# Reading a minibinder's interface with a cupin protein

The target is an archaeal cupin type-2 domain-containing protein.

Target sequence: MKLTEIHKDKRGEILSVTGLKKFEEITIFTTKATYARGGCIHKKNSEHLCVVEGKINYVYEVYQHSKILKAGQSITISPNTPHYFIALEDSVVLEWGATAKEKKEKYLKFREIVEKINEKNKS

Starting binder sequence: VSFRAFGRIAFLLARLERRLERRQRNGKKNKRDDEILSAVEALYSAVAKFYRRRRRRRRRRRRQ

Predicted complex (target, then binder):
Amino acid sequence: MKLTEIHKDKRGEILSVTGLKKFEEITIFTTKATYARGGCIHKKNSEHLCVVEGKINYVYEVYQHSKILKAGQSITISPNTPHYFIALEDSVVLEWGATAKEKKEKYLKFREIVEKINEKNKS
Amino acid sequence: VSFRAFGRIAFLLARLERRLERRQRNGKKNKRDDEILSAVEALYSAVAKFYRRRRRRRRRRRRQ
């Protein structure tokens, strides 16, 4: 069992947990309020997300424009579904599935939105 | 990763675990709740073990 910090920036941290019995990898994201993450698409595998703490607006294109998720709530995203989220409060989320099995591909339309949100929050 | 960040994450995972267990006892279980609870339990075990190891090492070390 191994815990590794993958990345850290003004939004928070990304941690990877591996060596688990039932999961290849689970990723933990911390994201300060008003910041966004994502702008990705996964072509082969579903991705699962659960909110540990806080509140996010989860945005995806195929079925609904967005869904607000709070602690204890989750979402599963099918392959070929672009997505990102905005933290409405300081949030901690878990992700597993596609992230462990394939490289993330950027979805340009959403990447631009995420970048604009994050640049606007310089203070 | 900071020592305080691990402690906070472990605390939050434990709180979520209790909430999910309470939800199951109240008969509101769905398909995803089992997988989510399993993920939370696995992560709590990992993070808590790592936090306790760091805490013990810090306590034993003589600083400088």
């Amino acid at each position: 069992m191994k815990l590794t910090e993958i990345h850290k920036d003004k939004r928070g941290e990304i941690l990877s947990v591996t060596g688990l019995k039932k999961f290849e990898e689970i990723t933990i994201f911390t994201t300060k309020a008003t910041y966004a993450r994502g702008g990705c698409i996964h072509k082969k595998n579903s991705e699962h997300l659960c909110v540990v703490e806080g509140k996010i607006n989860y945005v995806y294109e195929v079925y609904q424009h967005s869904k607000i998720l709070k602690a204890g709530q989750s979402i599963t995203i099918s392959p070929n579904t672009p997505h990102y989220f905005i933290a409405l409060e300081d949030s901690v989320v878990l992700e597993w599935g596609a992230t462990a099995k394939e490289k993330k591909e950027k979805y340009l339309k959403f990447r631009e939105i995420v970048e604009k949100i994050n640049e606007k929050n310089k203070s | 990763v900071s020592f305080r960040a691990f402690g906070r994450i472990a605390f939050l995972l434990a709180r979520l675990e209790r909430r999910l267990e309470r939800r199951q006892r109240n008969g509101k279980k769905n398909k995803r709740d089992d997988e989510i609870l399993s993920a939370v339990e696995a992560l709590y075990s990992a993070v808590a073990k790592f936090y306790r190891r760091r805490r013990r090492r810090r306590r034993r070390r003589r600083r400088q």

Every structure and outcome below is computed, and none has been confirmed by experiment.

## The first helix and its neighbours

What is your best estimate: does changing binder leucine 16 to arginine strengthen, weaken or preserve binding?

Prediction: It greatly weakens binding, by this estimate. In the starting design, which is the current lead, Leu16 on the first helix rests against target Val52. With arginine, the binder cannot be placed reliably, probably because a long, charged side chain suits this nonpolar spot poorly.

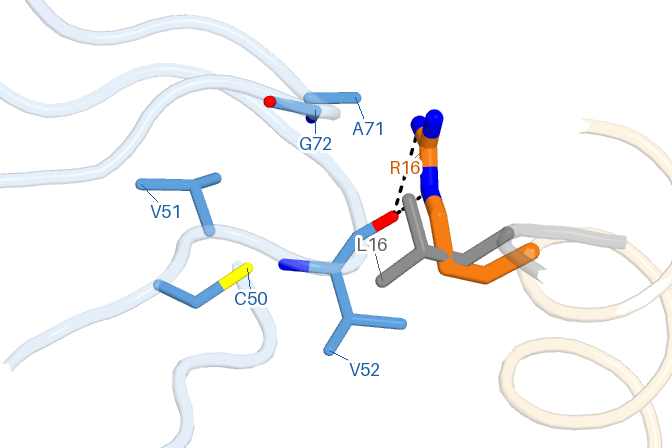
Leucine 16 to arginine near target Cys50, Val52 and Gly72, with the old side chain gray, the new one orange and the target's residues blue. These views use one predicted model apiece and draw its polar contacts as dashes; the description keeps to bonds found in a majority of the models.

Would swapping the current lead for a candidate with glutamate 35 to aspartate improve predicted binding?

Prediction: No, it is a lateral change. Glu35, on the second helix, lies against target Phe23 and Trp96 and hydrogen bonds to the latter. The shorter aspartate only grazes Phe23, and binder Leu13 loses contact with target Leu94. These interactions appear dispensable here, but the replacement is not kept.

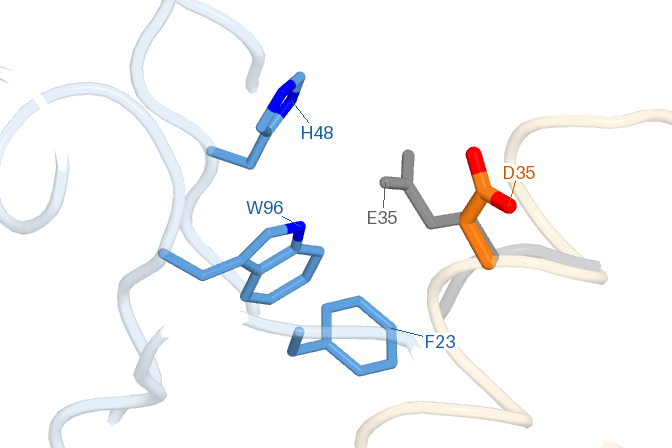
Glutamate 35 to aspartate, beside target Phe23, His48 and Trp96.

Does leucine 20 to phenylalanine in the binder bring about stronger modelled binding than the current lead's?

Prediction: No, binding roughly matches the lead's. Binder Leu20 just brushes target Gly72, whereas the larger ring settles against Gly72 and Cys50. There seems to be room for it, but added contact alone brings no clear gain, and leucine stays.

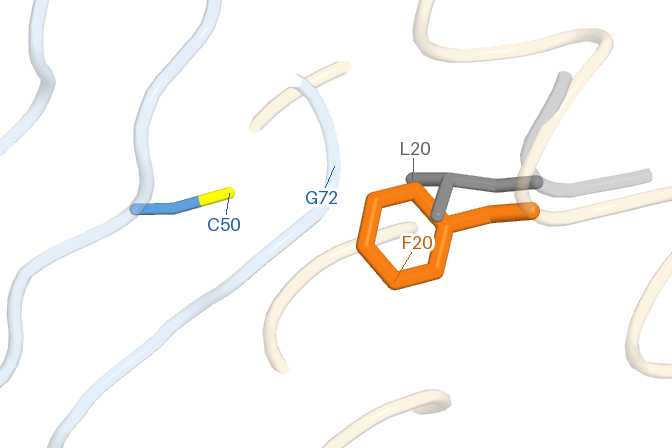
Leucine 20 to phenylalanine, beside target Cys50 and Gly72.

Is the candidate with leucine 12 to isoleucine expected to be a weaker or stronger partner?

Prediction: Much weaker, it appears. Binder Leu12 leans on target Glu53, and with isoleucine no dependable complex emerges. Isoleucine branches closer to the backbone, which may disturb the helix or its fit, though the contacts do not explain so large an effect.

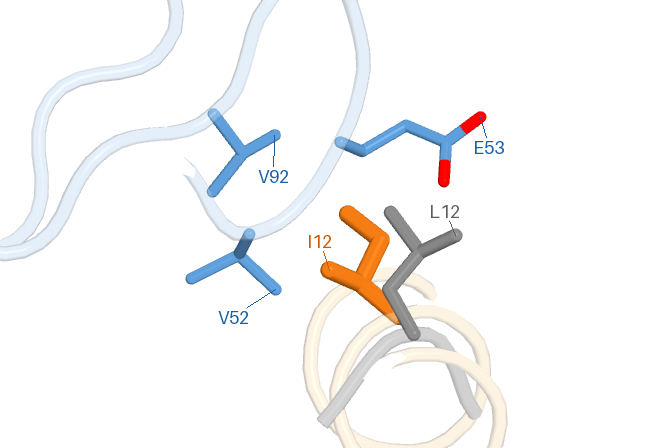
Leucine 12 to isoleucine, near target Val52, Glu53 and Val92.

Weaker or stronger, as modelled: the binder with valine 1 to alanine and arginine 23 to leucine?

Prediction: Far weaker. Val1, in the binder's opening loop, contacts target Glu5 and Leu15 and makes a backbone hydrogen bond to Glu5; alanine hardly reaches Glu5. Binder Arg23 donates a hydrogen bond to the backbone of target Gly72, which a leucine side chain cannot do. Binder Ala42 gains contact with target Phe23, while binder Glu35 loses its packing against Phe23 and Trp96. Either replacement could be responsible.

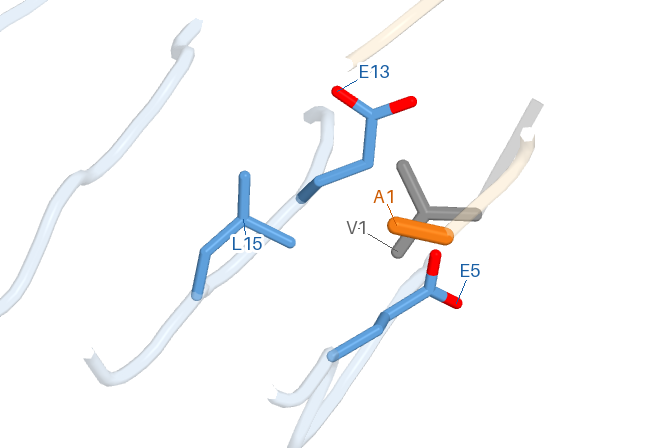
Valine 1 to alanine, near target Glu5, Glu13 and Leu15.

By your estimate, do arginine 23 to glutamate and alanine 39 to lysine together strengthen, weaken or preserve binding?

Prediction: They weaken it sharply, by this estimate, and leave the binder's placement uncertain. Glutamate cannot donate Arg23's hydrogen bond to target Gly72. Lysine brings length and charge to the place where binder Ala39 fits against target Phe23 and Trp96. Both are plausible causes, and this candidate cannot separate them.

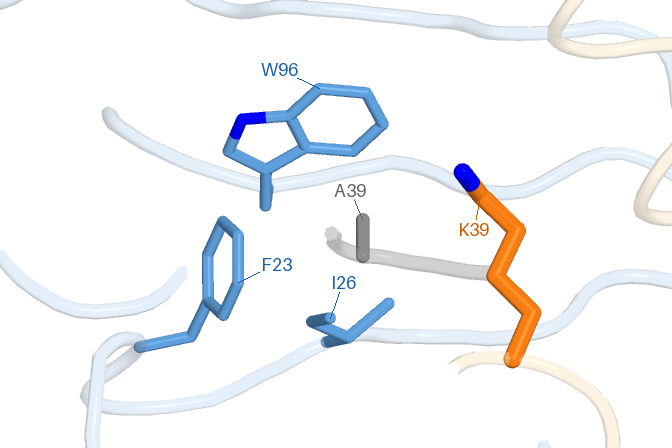
Alanine 39 to lysine, overlaid on the lead's pose near target Phe23, Ile26 and Trp96.

Would trading the current lead for a candidate with leucine 16 to threonine improve computed binding?

Prediction: No, it is a setback. Threonine hydrogen bonds to the backbone of target Val52 in place of leucine's nonpolar contact, and binder Glu35 no longer packs against target Trp96. The loss is milder than with arginine, but both results suggest that position 16 needs hydrophobic bulk.

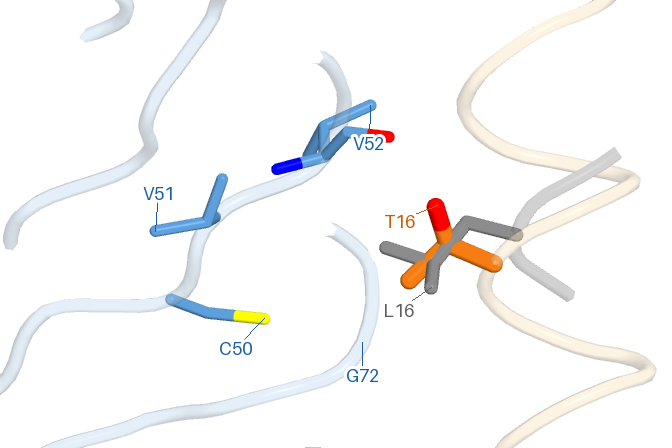
Leucine 16 to threonine, beside target Cys50, Val51, Val52 and Gly72.

## The second helix and the hydrophobic strands

Do leucine 43 to histidine and lysine 49 to aspartate bring about stronger predicted binding than the current lead's?

Prediction: No, binding weakens greatly. Binder Leu43 sits among target Val17, Ile26, Ile28 and Leu94, a hydrophobic patch on the strands, while binder Lys49 has no lasting contact. The candidate finds no convincing bound arrangement. Polar histidine in that patch is the likelier cause, although aspartate may contribute.

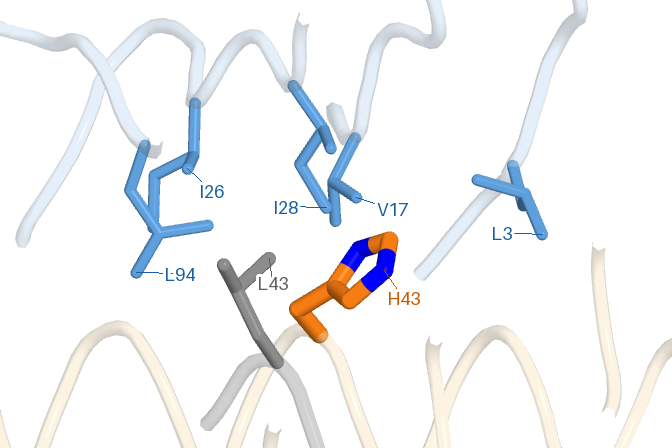
Leucine 43 to histidine, among target Leu3, Val17, Ile26, Ile28 and Leu94.

Is the candidate with leucine 43 to aspartate a weaker or stronger partner, as computed?

Prediction: Far weaker, it appears. This time position 43 changes alone, and that is enough to lose a well-defined complex. Burying a carboxylate means stripping away its water, and target Val17, Ile26, Ile28 and Leu94 presumably offer nothing to repay that cost.

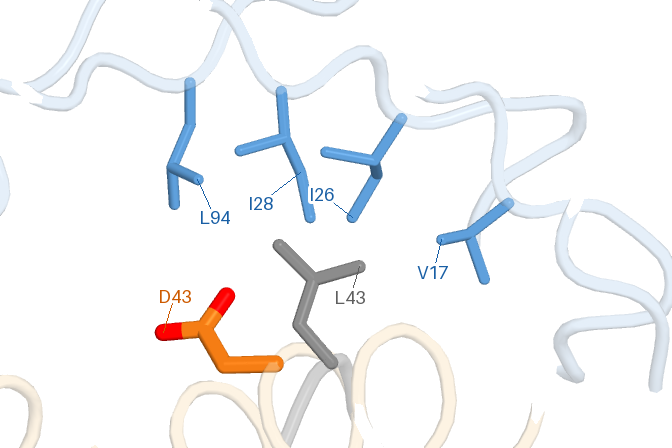
Leucine 43 to aspartate, overlaid on the lead's pose among target Val17, Ile26, Ile28 and Leu94.

Weaker or stronger, by prediction: the binder with alanine 46 to valine and lysine 49 to arginine?

Prediction: Stronger. Binder Ala46 reaches only target Met1, whereas valine also meets Leu3 and Val17. Arg49 lightly touches Met1, where lysine had no steady partner. Valine's wider hydrophobic coverage is a plausible explanation, but neither replacement is tested alone. Both are carried forward, and this candidate becomes the current lead.

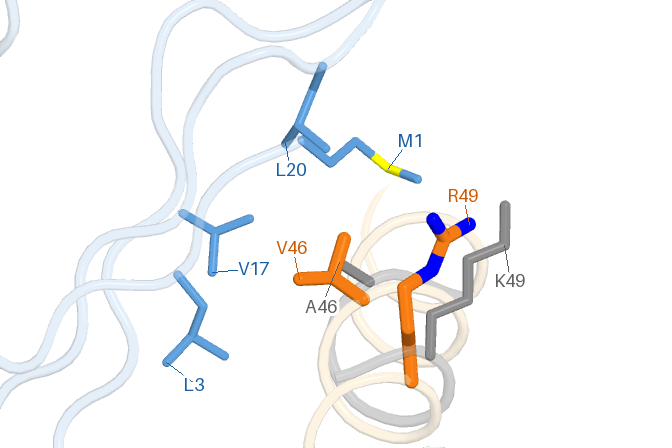
Alanine 46 to valine and lysine 49 to arginine, near target Met1, Leu3, Val17 and Leu20.

Could you estimate whether binder leucine 13 to glutamate and leucine 20 to arginine strengthen, weaken or preserve binding?

Prediction: They weaken it severely, by this estimate. Binder Leu13 lies against target Val52 and Leu94, and binder Leu20 skims target Gly72. With both charged, the binder has no trustworthy position. Glutamate beside those nonpolar residues looks costly, though the arginine may share the blame.

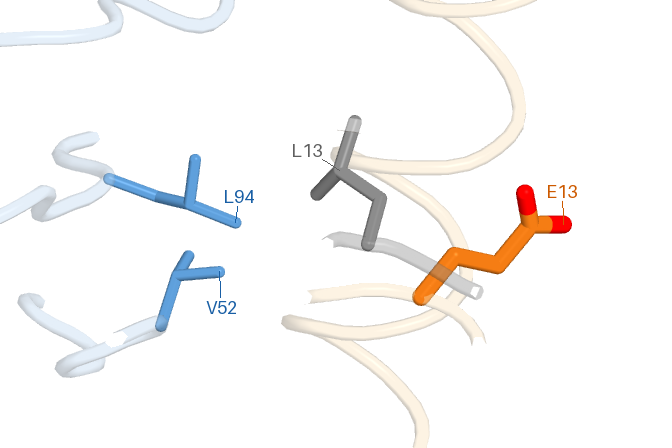
Leucine 13 to glutamate, overlaid on the lead's pose beside target Val52 and Leu94.

Would a candidate with leucine 43 to arginine be expected to improve on the current lead?

Prediction: No, it is a large setback. The fit of Leu43 among target Val17, Ile26, Ile28 and Leu94 again gives way to an uncertain complex. Positive and negative charges both fare badly, which suggests that this patch needs a nonpolar partner.

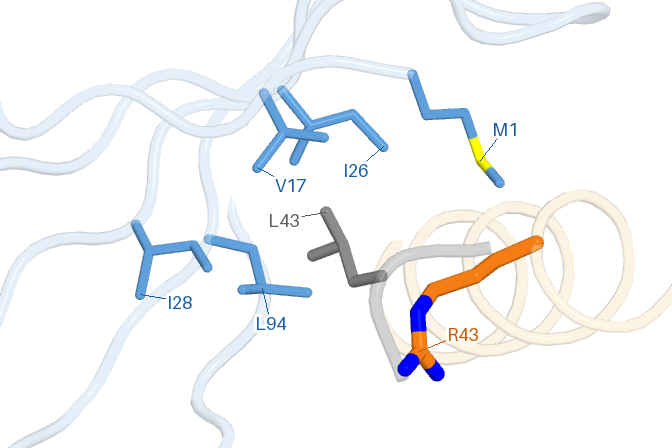
Leucine 43 to arginine, overlaid on the lead's pose among target Val17, Ile26, Ile28 and Leu94.

Do leucine 13 to isoleucine and arginine 19 to isoleucine produce stronger modelled binding than the current lead's?

Prediction: No, binding weakens a great deal. Binder Ile13 loses target Leu94 and only grazes Val52. Binder Arg19 rests on target Ala71 and hydrogen bonds to its backbone, whereas isoleucine scarcely reaches it. Binder Val46 also loses target Leu3, although binder Arg32 gains packing against target Thr76. A poorer shape at 13, the missing hydrogen bond at 19, or both may account for the drop.

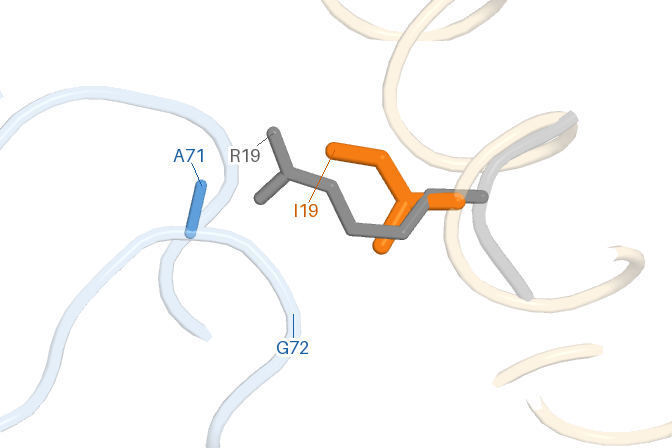
Arginine 19 to isoleucine, beside target Ala71 and Gly72.

Is the candidate with alanine 39 to leucine and phenylalanine 50 to leucine predicted to be a weaker or stronger partner?

Prediction: Apparently neither. Binder Leu39 keeps alanine's contact with target Phe23 and adds Ile26, Leu94 and Trp96, while position 50 still meets target Leu3. However, binder Arg19 loses its hydrogen bond to target Ala71, and binder Leu43 loses target Ile28. Gains and losses may cancel, and neither replacement is kept.

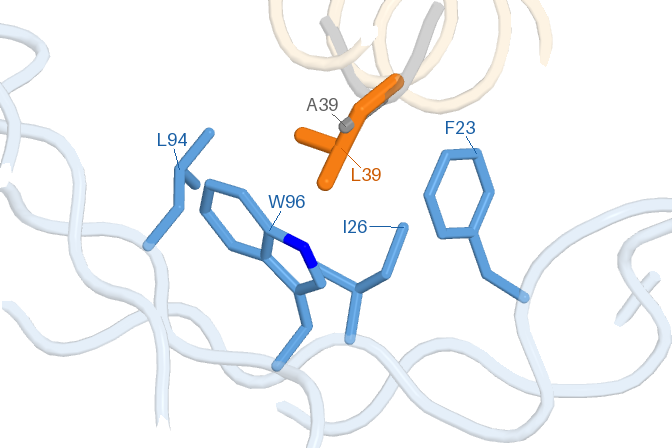
Alanine 39 to leucine, among target Phe23, Ile26, Leu94 and Trp96.

## Around target Cys50, Val52 and Ser74

Weaker or stronger, as computed: the binder with isoleucine 36 to methionine?

Prediction: Stronger. In the current lead, Ile36 contacts target Cys50 and Trp96; methionine keeps Cys50 and trades Trp96 for Gly72 and Ser74. Binder Ala39 regains target Trp96, while binder Arg32 loses a hydrogen bond to target Thr76. The flexible, unbranched side chain may follow this surface better. This candidate becomes the current lead.

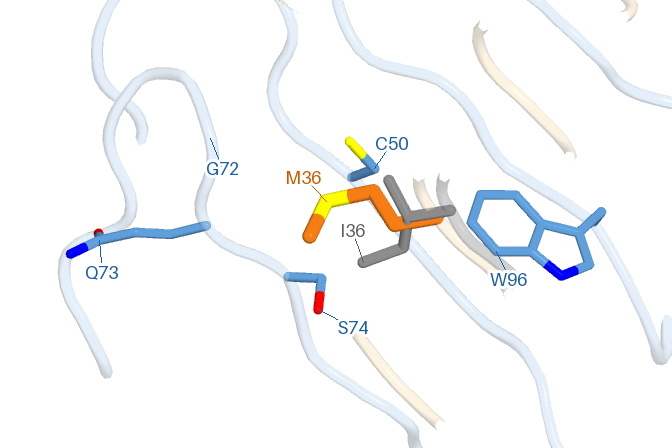
Isoleucine 36 to methionine, near target Cys50, Gly72, Ser74 and Trp96.

On this new lead, would you estimate that leucine 16 to arginine strengthens, weakens or preserves binding?

Prediction: It weakens binding drastically, by this estimate. As in the starting design, putting a charge where Leu16 meets target Val52 leaves no reliable complex. The gains on the second helix apparently cannot compensate.

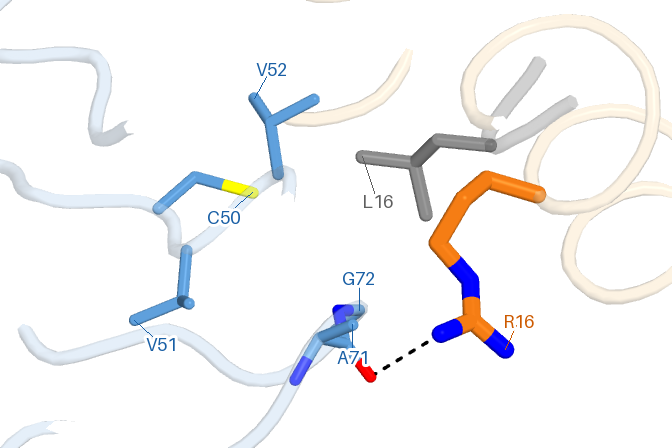
Leucine 16 to arginine, near target Cys50, Val52, Ala71 and Gly72.

Would swapping the current lead for a candidate with arginine 32 to glutamine improve predicted binding?

Prediction: No, it is a sideways move. Binder Arg32 only brushes target Ser74 and Thr76, while glutamine hydrogen bonds to Ser74 through its backbone and side chain. Such bonds may do little more than replace bonds to water. Arginine stays.

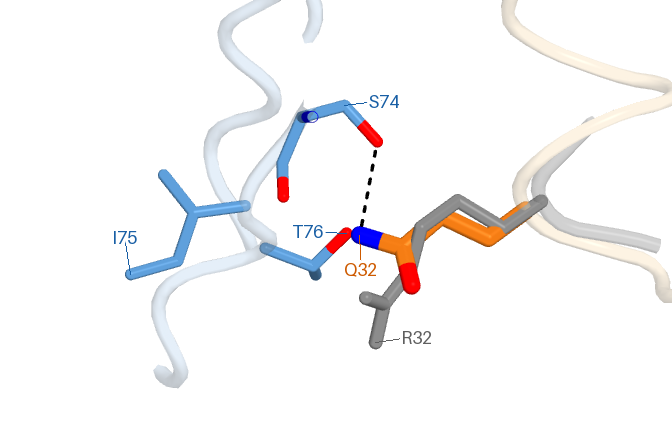
Arginine 32 to glutamine, beside target Ser74, Ile75 and Thr76.

Do arginine 8 to histidine and leucine 16 to arginine bring about stronger computed binding than the current lead's?

Prediction: No, binding becomes far weaker, with no settled placement on the target. Binder Arg8 has only glancing contact with target Glu53 and Val92, while Leu16 lies against target Val52. Arginine at 16 has this effect by itself, so little can be learned about the histidine.

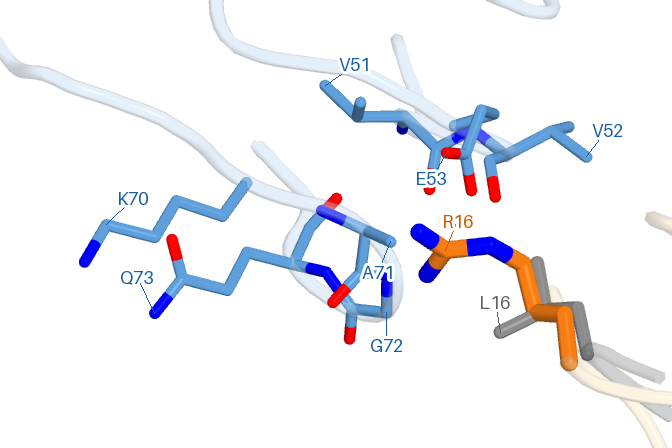
Leucine 16 to arginine, overlaid on the lead's pose near target Val52, Glu53, Ala71 and Gly72.

## The whole interface

The best design overall carries isoleucine 36 to methionine, alanine 46 to valine and lysine 49 to arginine. It is predicted to bind better than the starting design, and its interface is modelled with confidence.

Final binder sequence: VSFRAFGRIAFLLARLERRLERRQRNGKKNKRDDEMLSAVEALYSVVARFYRRRRRRRRRRRRQ

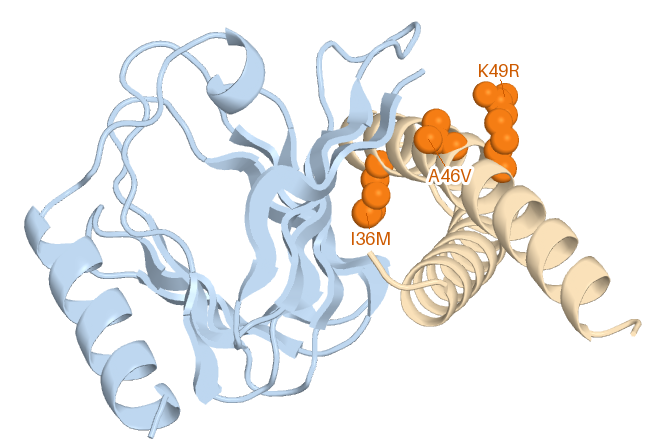
The final complex, with the target pale blue, the binder pale orange and the side chains that differ from the start shown as orange spheres.

The predictions favor nonpolar side chains from both helices laid against the target's strands. The clearest cases are binder Leu43, among target Val17, Ile26, Ile28 and Leu94, and binder Leu16, against target Val52. Leucine is also preferred to isoleucine at binder position 12, and methionine to isoleucine at 36. Binder Val46 and Arg49 are favored as a pair, near the start of the target chain.

On less direct evidence, since they change only in pairs, the predictions support keeping binder Val1 and Leu13, along with Arg19 and Arg23, which hydrogen bond to the target backbone at Ala71 and Gly72. Binder Arg15 forms a salt bridge with target Glu53, but its contribution is untested.

The predictions argue against charge at binder positions 16 and 43, against a small polar residue at 16, and against treating isoleucine as interchangeable with leucine. Extra contacts from binder positions 20, 32 and 39 come with no clear predicted gain, so preserving the hydrophobic fit takes priority over adding contacts.